Client: The target is a transporter from Vibrionales, or possibly one domain of it. The site is a patch of helices and loops, and the binder is an antibody Fv.

Target: MTFPNLKRYVAIVLLALLPFAAYSADESKADHYEGIEIEVNINTASSHELATLLLGVGEKKAQQIVSYREVHGEFKHADDLQQVKGIGQATVDKNRSRIRL

Starting design: VH: EVQLVESGGGLVQPGGSLRLSCAASGFTFSKSSFNWVRQAPGKGLEWVGEIIPDYGYTTTHYAESVKGRFTISRDDSKNSLYLQMNSLKTEDTAVYYCARELPYSRGKYDPNENEAPWGQGTTVTVSS VL: DIVMTQTPLSLSVTPGQPASISCKSSQSLQRFKGKSYLNWVLQKPGQSPQRLIYEGSNRASGVPDRFSGSGSGTDFTLKISRVEAEDVGVYYCMQDRIPTTFGQGTKLEIK

A model of the two together, with the target as the first chain:
Amino acid sequence: MTFPNLKRYVAIVLLALLPFAAYSADESKADHYEGIEIEVNINTASSHELATLLLGVGEKKAQQIVSYREVHGEFKHADDLQQVKGIGQATVDKNRSRIRL
Amino acid sequence: EVQLVESGGGLVQPGGSLRLSCAASGFTFSKSSFNWVRQAPGKGLEWVGEIIPDYGYTTTHYAESVKGRFTISRDDSKNSLYLQMNSLKTEDTAVYYCARELPYSRGKYDPNENEAPWGQGTTVTVSS
Amino acid sequence: DIVMTQTPLSLSVTPGQPASISCKSSQSLQRFKGKSYLNWVLQKPGQSPQRLIYEGSNRASGVPDRFSGSGSGTDFTLKISRVEAEDVGVYYCMQDRIPTTFGQGTKLEIK
Repeated sequence: MTFPNLKRYVAIVLLALLPFAAYSADESKADHYEGIEIEVNINTASSHELATLLLGVGEKKAQQIVSYREVHGEFKHADDLQQVKGIGQATVDKNRSRIRL
Repeated sequence: EVQLVESGGGLVQPGGSLRLSCAASGFTFSKSSFNWVRQAPGKGLEWVGEIIPDYGYTTTHYAESVKGRFTISRDDSKNSLYLQMNSLKTEDTAVYYCARELPYSRGKYDPNENEAPWGQGTTVTVSS
Repeated sequence: DIVMTQTPLSLSVTPGQPASISCKSSQSLQRFKGKSYLNWVLQKPGQSPQRLIYEGSNRASGVPDRFSGSGSGTDFTLKISRVEAEDVGVYYCMQDRIPTTFGQGTKLEIK
């Protein structure tokens, strides 16, 4: 096991815990859930999932992310989110630990 | 010193299998993406596929010409990259290179972490 | 797949003279901050490939400043301001989106 606290089941747990994570007021990680990290795959997530899980990304920007990848292909790096107008380095940096590809 | 070294090439009959290895040193292997690239005799470079680290998982992509026959894998504990080649065809005859993708990460201070080396290549010959 | 087209396919250059290689892509390679998904790779005779230019215009570590990359969108150029004997080999442009594709190569020879 080469990656502590990252598990294949994170996507399943993430979907199951979305409403409760919002009510717990934990915006990135819950200290109560050590070993569980909130993650979102920017190449496969819906616009709603992106808007919900990416900090500083509303529904309009999330739709633009989906449009971008549909026209231009998958992202290879988190920093390539900056290809989407209105997403800058600060937005990528605050989401870096939760972005999957 | 940053280095990639391929091994495992050889002569094989059509329909056969080979497993190539690529040993890496001098940079953080577990955070690196890699390509396999091949070069048929007298021809240009052709991308075979890539492997990208993804927090406990990996993402792979393949050229259409090898999809379903070739599998890229990695073993971070051995700093090694692999190409499993099955159902080999004469068209697969080439020198096979592993290459580190240029890292996109910010804030790296070790110049070796900004290197994108290619290995020396290993020759695969598929003939009857 | 993005088709990469190089011109010329061969060059013969007197040492000390400049050389220029063009690469055109079938789709835009524009990246954020004025960067490009475009790389230049040199394969010297009998050697493995080595990266010369990344992100359209940035020189890789150890690459002499007589090499420069320019261009944007679909049109890119590699220039060698003063060709030296060690510069002989085949130059490839390479785009590194998915799937990665190469140009056909440009063979540079010393006259």

Where do they meet?

Consultant: All structures and binding outcomes here are predictions from modelled complexes, not measurements. Numbering is sequential along each chain; binder residues carry VH or VL, and the rest are the target's.

VH E50 and VH E101 form salt bridges with K76, VH Y104 lies against H77 and D79, and VH D54 meets R100 and L101. The VL loops reach H72, K76, D80, Q82 and Q83. Each variant is built on and compared with the incumbent, the best design so far.

Client: What about VH R106→A with VL Y37→H? The arginine grazes Q89, and the tyrosine brushes Y68, D80 and Q83.

Consultant: The modelled interface deteriorates, and no reliable pose emerges. Those faint contacts explain little, and either substitution could be responsible.

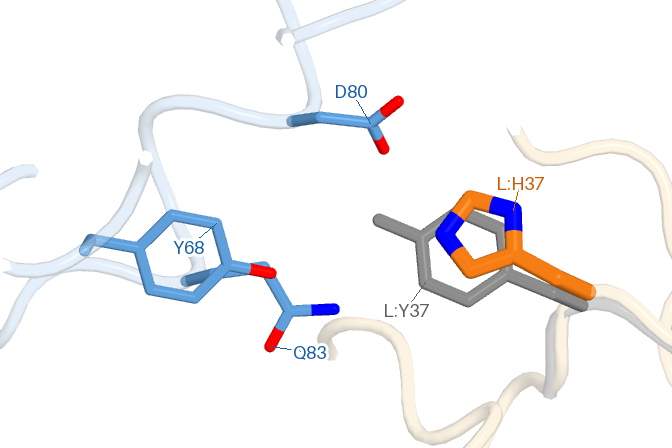
VL Y37→H, with the old side chain in gray, the new one in orange and target Y68, D80 and Q83 in blue. These views use one predicted model apiece and draw its polar contacts as dashes; only those that persist from model to model count as bonds in the text.

Client: And VL Y37→F with VL I98→Y, whose isoleucine rests against K76?

Consultant: This comes out behind in the prediction, with its placement uncertain. Losing the hydroxyl at VL 37 may matter, or a ring at VL 98 may crowd K76.

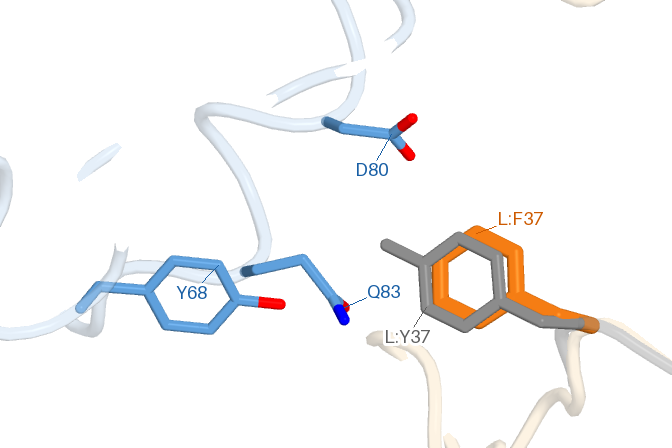
VL Y37→F beside target Y68, D80 and Q83.

Client: VL R97 lies against H72 and hydrogen-bonds to its backbone. What does VL R97→D do?

Consultant: It is predicted to be deleterious. The new contacts are unclear, but aspartate's short side chain cannot donate that hydrogen bond, a plausible cost.

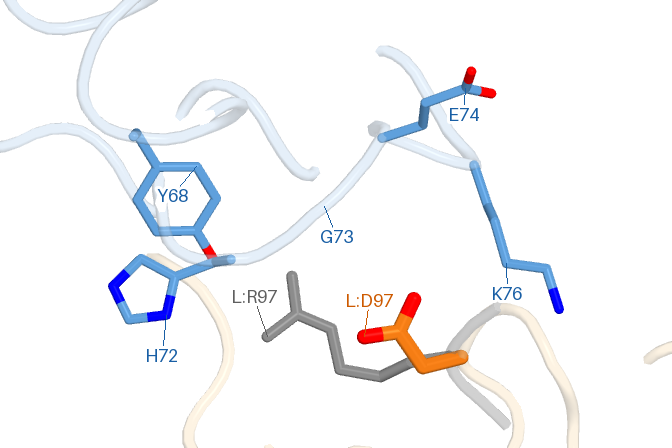
VL R97→D, overlaid on the incumbent's pose, near target Y68, H72 and E74.

Client: Consider VL F32→Y, VL K33→Q, VL R97→T and VL I98→N together. The phenylalanine covers Q82 and Q83, the lysine skims Q82, and the others meet H72 and K76.

Consultant: Predicted binding is weaker. With both CDR-L1 and CDR-L3 altered and no dependable geometry, no single substitution can take the blame.

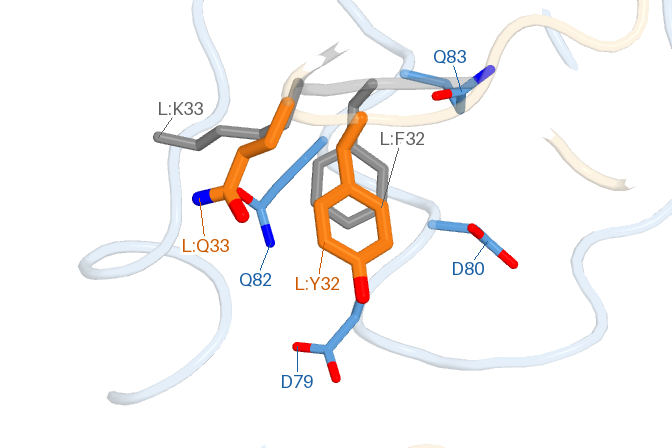
VL F32→Y and VL K33→Q, overlaid on the incumbent's pose, near target Q82 and Q83.

Client: What about VH Y57→R and VL I98→V, replacing residues that touch R100 and K76 respectively?

Consultant: The pair is predicted to destabilize the complex, leaving the pose unresolved. Arginine might repel R100, and valine offers less surface to K76's hydrocarbon stem.

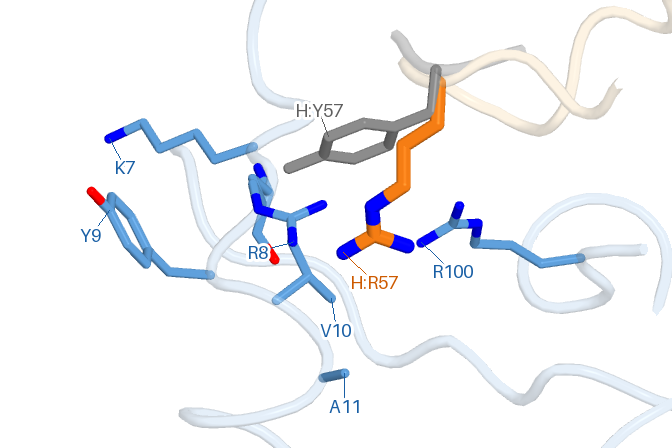
VH Y57→R, overlaid on the incumbent's pose, near target K7, R8 and R100.

Client: And VL F32→S alone? Besides covering Q82 and Q83, that residue bonds to Q83 through its own backbone.

Consultant: The modelled interface deteriorates. Serine's contacts are uncertain, but it retains the backbone groups, so the missing ring is the likely problem.

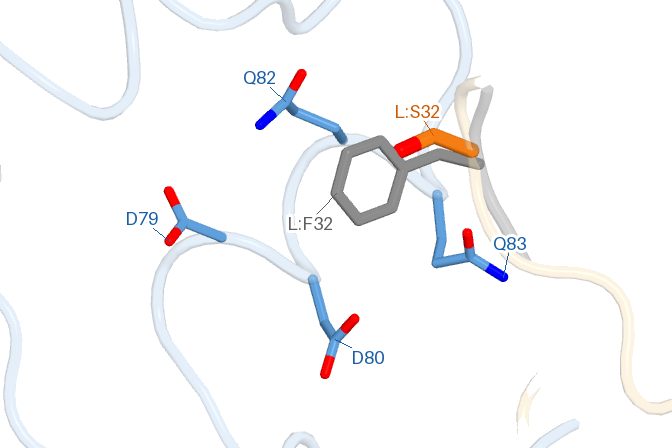
VL F32→S, overlaid on the incumbent's pose, near target D79, Q82 and Q83.

Client: How does VL F32→I fare against the same glutamines?

Consultant: It comes out behind in the prediction, without a trustworthy pose. Hydrophobicity alone seems insufficient; a flat ring may fit here better than a branched chain.

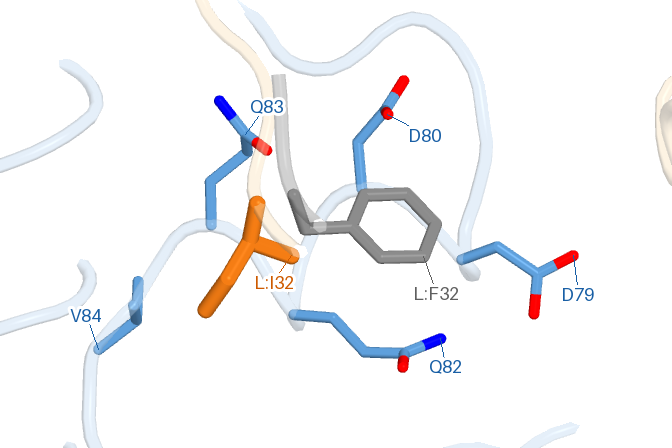
VL F32→I, overlaid on the incumbent's pose, near target Q82, Q83 and V84.

Client: Take VH G56→L with VH Y57→L. The glycine has no consistent contact, and the tyrosine leans on R100.

Consultant: Predicted binding is weaker, and the arrangement is unclear. The loop may need glycine's backbone freedom, or leucine may poorly replace an aromatic face.

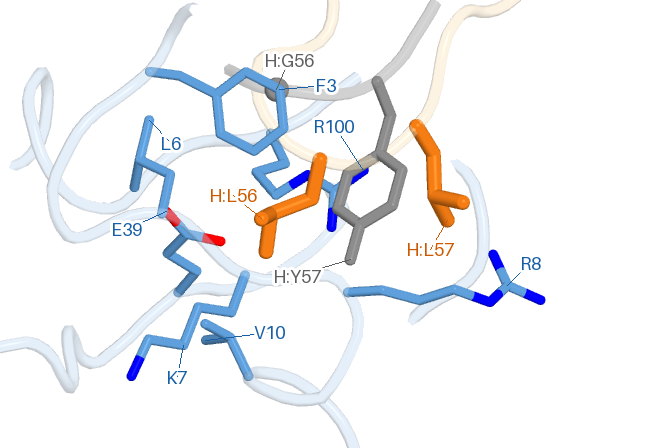
VH G56→L and VH Y57→L, overlaid on the incumbent's pose, near target L6, K7 and R100.

Client: What does VL R97→F do at the H72 contact?

Consultant: It is predicted to be deleterious, with no settled pose. Phenylalanine supplies bulk but no side-chain donor, again suggesting that arginine's hydrogen bonding matters.

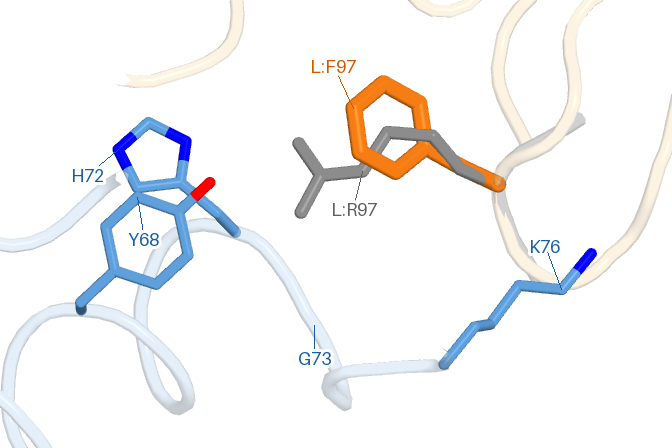
VL R97→F, overlaid on the incumbent's pose, near target Y68 and H72.

Client: And VH Y55→S with VH Y57→W? The former tyrosine grazes R96 and I99, while the latter meets R100.

Consultant: The modelled interface improves, making this the incumbent. VH S55 now lies against R100, and VH W57 reaches L6 and K7. Elsewhere, VL F32 gains contact with D80, VL K33 hydrogen-bonds to Q89, and VL R97 to Y68. The benefit may be spread across the interface, and neither substitution is isolated.

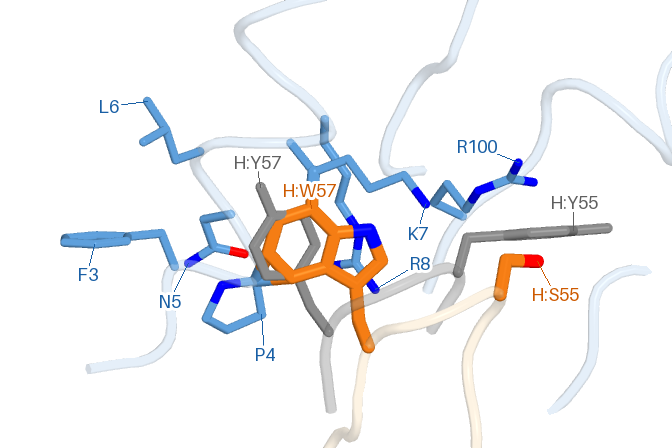
VH Y55→S and VH Y57→W with target L6, K7 and R100.

Client: What about VH W57→Y, VH S105→G, VH G107→Y and VL R97→K? The tryptophan touches L6 and K7, the arginine holds Y68 and H72, and the others lack steady contacts.

Consultant: This falls far behind in the prediction and cannot be placed reliably. Lysine may not reproduce arginine's bonds, or moving a glycine may reshape CDR-H3, but the causes are inseparable.

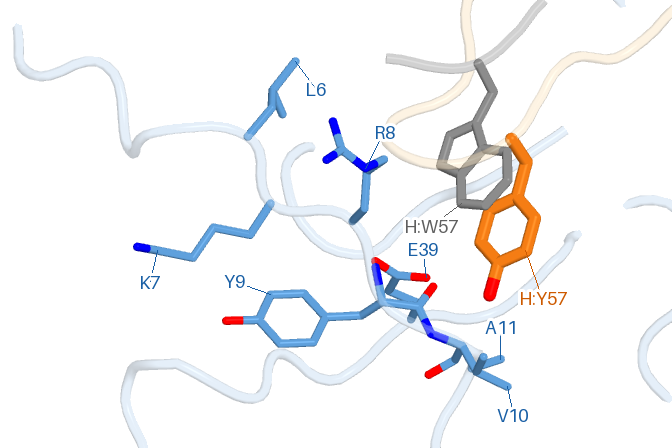
VH W57→Y near target L6, K7 and E39.

Client: And VH S55→K with VL Y37→R? The serine touches R100; the tyrosine now sits against D80 and hydrogen-bonds to it.

Consultant: Predicted binding is weaker. VH K55 bonds to the backbones of R96, S97 and I99, but the pose shifts and VL R37 only skims E74, K76 and D80. Despite new bonds elsewhere, VL Q30 loses its backbone bond to Q83, and VL F32 leaves D79 and D80. Those losses probably outweigh the gains.

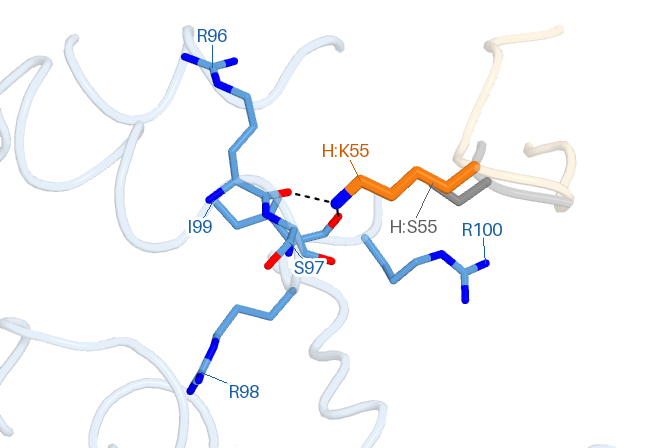
VH S55→K beside target R96, S97, I99 and R100.

Client: Consider VH I52→M with VH R106→K. The isoleucine presses against K76, and the arginine sits near the similarly charged R96.

Consultant: The modelled interface deteriorates sharply, leaving no credible pose. Lysine keeps the positive charge, and flexible methionine may support K76 less well than isoleucine, though either change could be responsible.

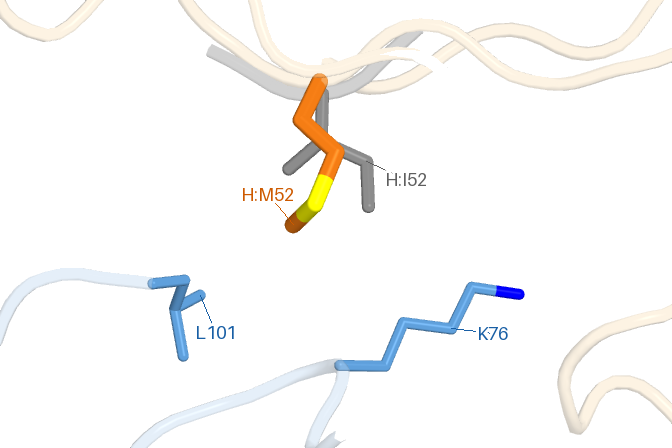
VH I52→M, overlaid on the incumbent's pose, near target K76 and L101.

Client: What about VH I52→D and VH W57→Q, at the contacts with K76 and with L6 and K7?

Consultant: They are predicted to destabilize the complex greatly. The new contacts are unknown, but both remove nonpolar surface, which may cost more than any attraction between aspartate and K76 repays.

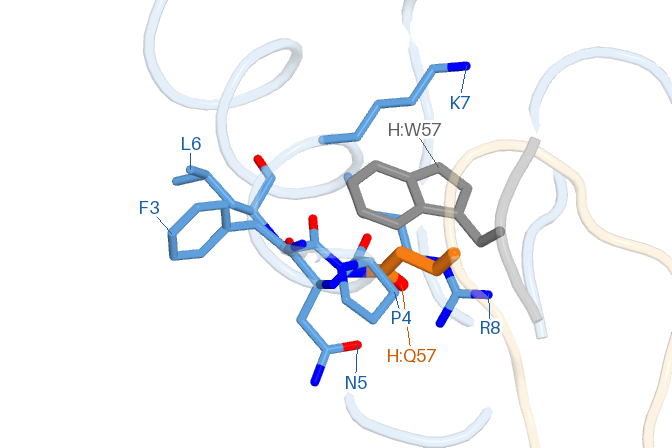
VH W57→Q, overlaid on the incumbent's pose, near target L6 and K7.

Client: VH P53 has no consistent target contact. What happens with VH P53→V?

Consultant: Predicted binding is much stronger, and this becomes the incumbent. Valine makes no steady contact either. Its neighbour VH D54, however, gives up R100 and a bond to L101's backbone, settles against H77, and hydrogen-bonds to H77 and A78's backbone. Removing proline's constraint probably lets the loop reposition that aspartate.

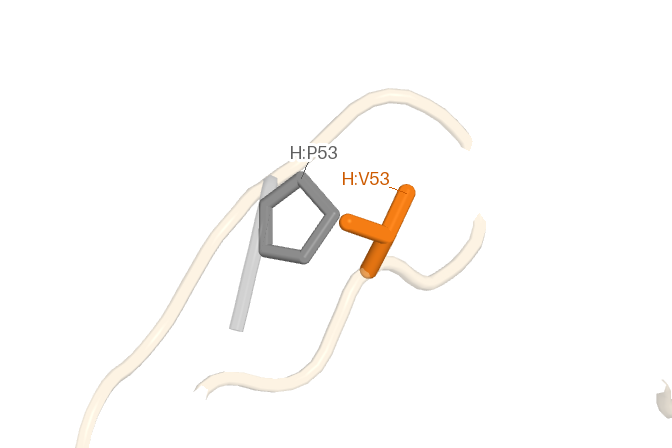
VH P53→V, with no target residue close enough to be drawn.

Client: And VH S55→Y, VH W57→Y, VL K33→G and VL T100→P? The serine now brushes A78, R96 and I99, and the tryptophan meets E39 and R100. The lysine bonds to Q89, and the threonine grazes K76.

Consultant: The set comes out ahead in the prediction and is carried forward. VH Y55 lies along R96 and S97, while VH Y57 rests on R100 and hydrogen-bonds to it. VL G33 has no steady contact, VL P100 only grazes K76, and VH E101 loses its salt bridge. The restored tyrosines may suit the valine-containing loop, but the VL substitutions could also contribute.

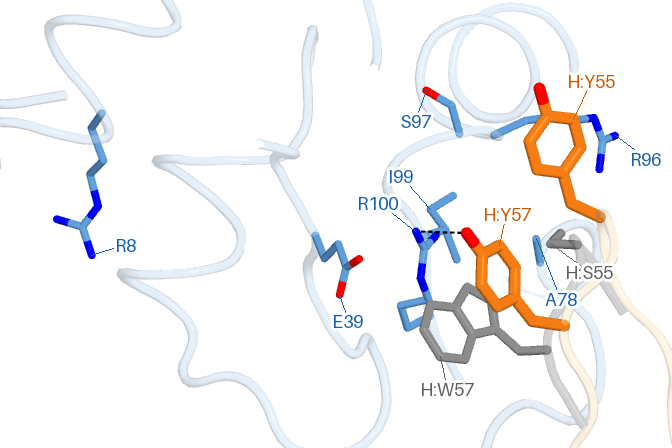
VH S55→Y and VH W57→Y with target R96, S97 and R100.

Client: What about VH Y55→H with VH Y104→W? The former touches R96 and S97; the latter covers H77, D79 and D80, bonding to D80.

Consultant: The pair is predicted to be roughly neutral, so the incumbent stays. VH H55 contacts R96 and I99 and bonds to their backbones. VH W104 covers H77 and D79, bonding to D79, while VH D54 comes near D79's like charge. Gains and losses may cancel.

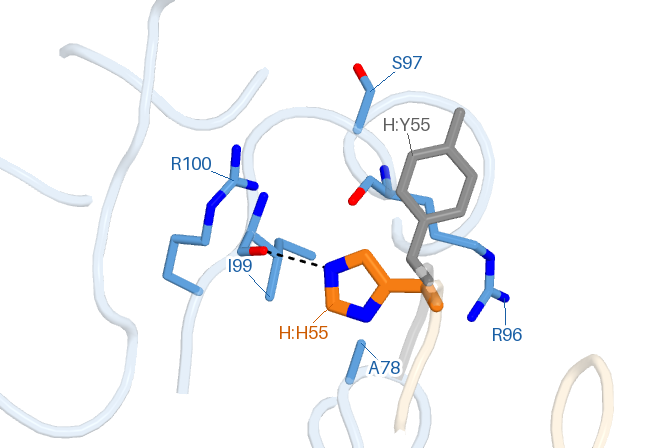
VH Y55→H beside target R96, S97 and I99.

Client: Which design ranks highest overall?

Consultant: The one differing from the start by VH P53→V, VL K33→G and VL T100→P. It comes out far ahead of the start in the prediction, with a confidently modelled interface.

Final design: VH: EVQLVESGGGLVQPGGSLRLSCAASGFTFSKSSFNWVRQAPGKGLEWVGEIIVDYGYTTTHYAESVKGRFTISRDDSKNSLYLQMNSLKTEDTAVYYCARELPYSRGKYDPNENEAPWGQGTTVTVSS VL: DIVMTQTPLSLSVTPGQPASISCKSSQSLQRFGGKSYLNWVLQKPGQSPQRLIYEGSNRASGVPDRFSGSGSGTDFTLKISRVEAEDVGVYYCMQDRIPPTFGQGTKLEIK

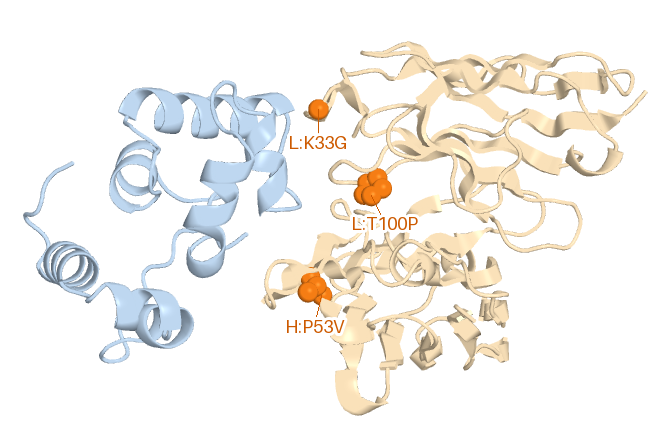
The final complex, with the target pale blue, the binder pale orange and side chains that differ from the start as orange spheres.

Client: So what does this target want from a binder?

Consultant: The predictions favor surrounding K76 with an acid at VH 50 and isoleucines at VH 52 and VL 98. They favor hydrogen bonds to H77 from VH D54 and VH E101, with valine rather than proline at VH 53, the clearest isolated gain.

Aromatic side chains cover the surrounding polar surface: VH Y55 at R96 and S97, VH Y57 at R100, VH Y104 and VL Y37 at D80, and VL F32 at Q82 and Q83. VL 97 appears to need arginine's reach and hydrogen-bond donors near Y68 and H72.

The predictions argue directly against serine or isoleucine at VL 32 and aspartate or phenylalanine at VL 97. Replacing VH I52, VL Y37 or VL I98, or removing the ring at VH 57, also looks unfavorable, though that evidence comes only from combined substitutions.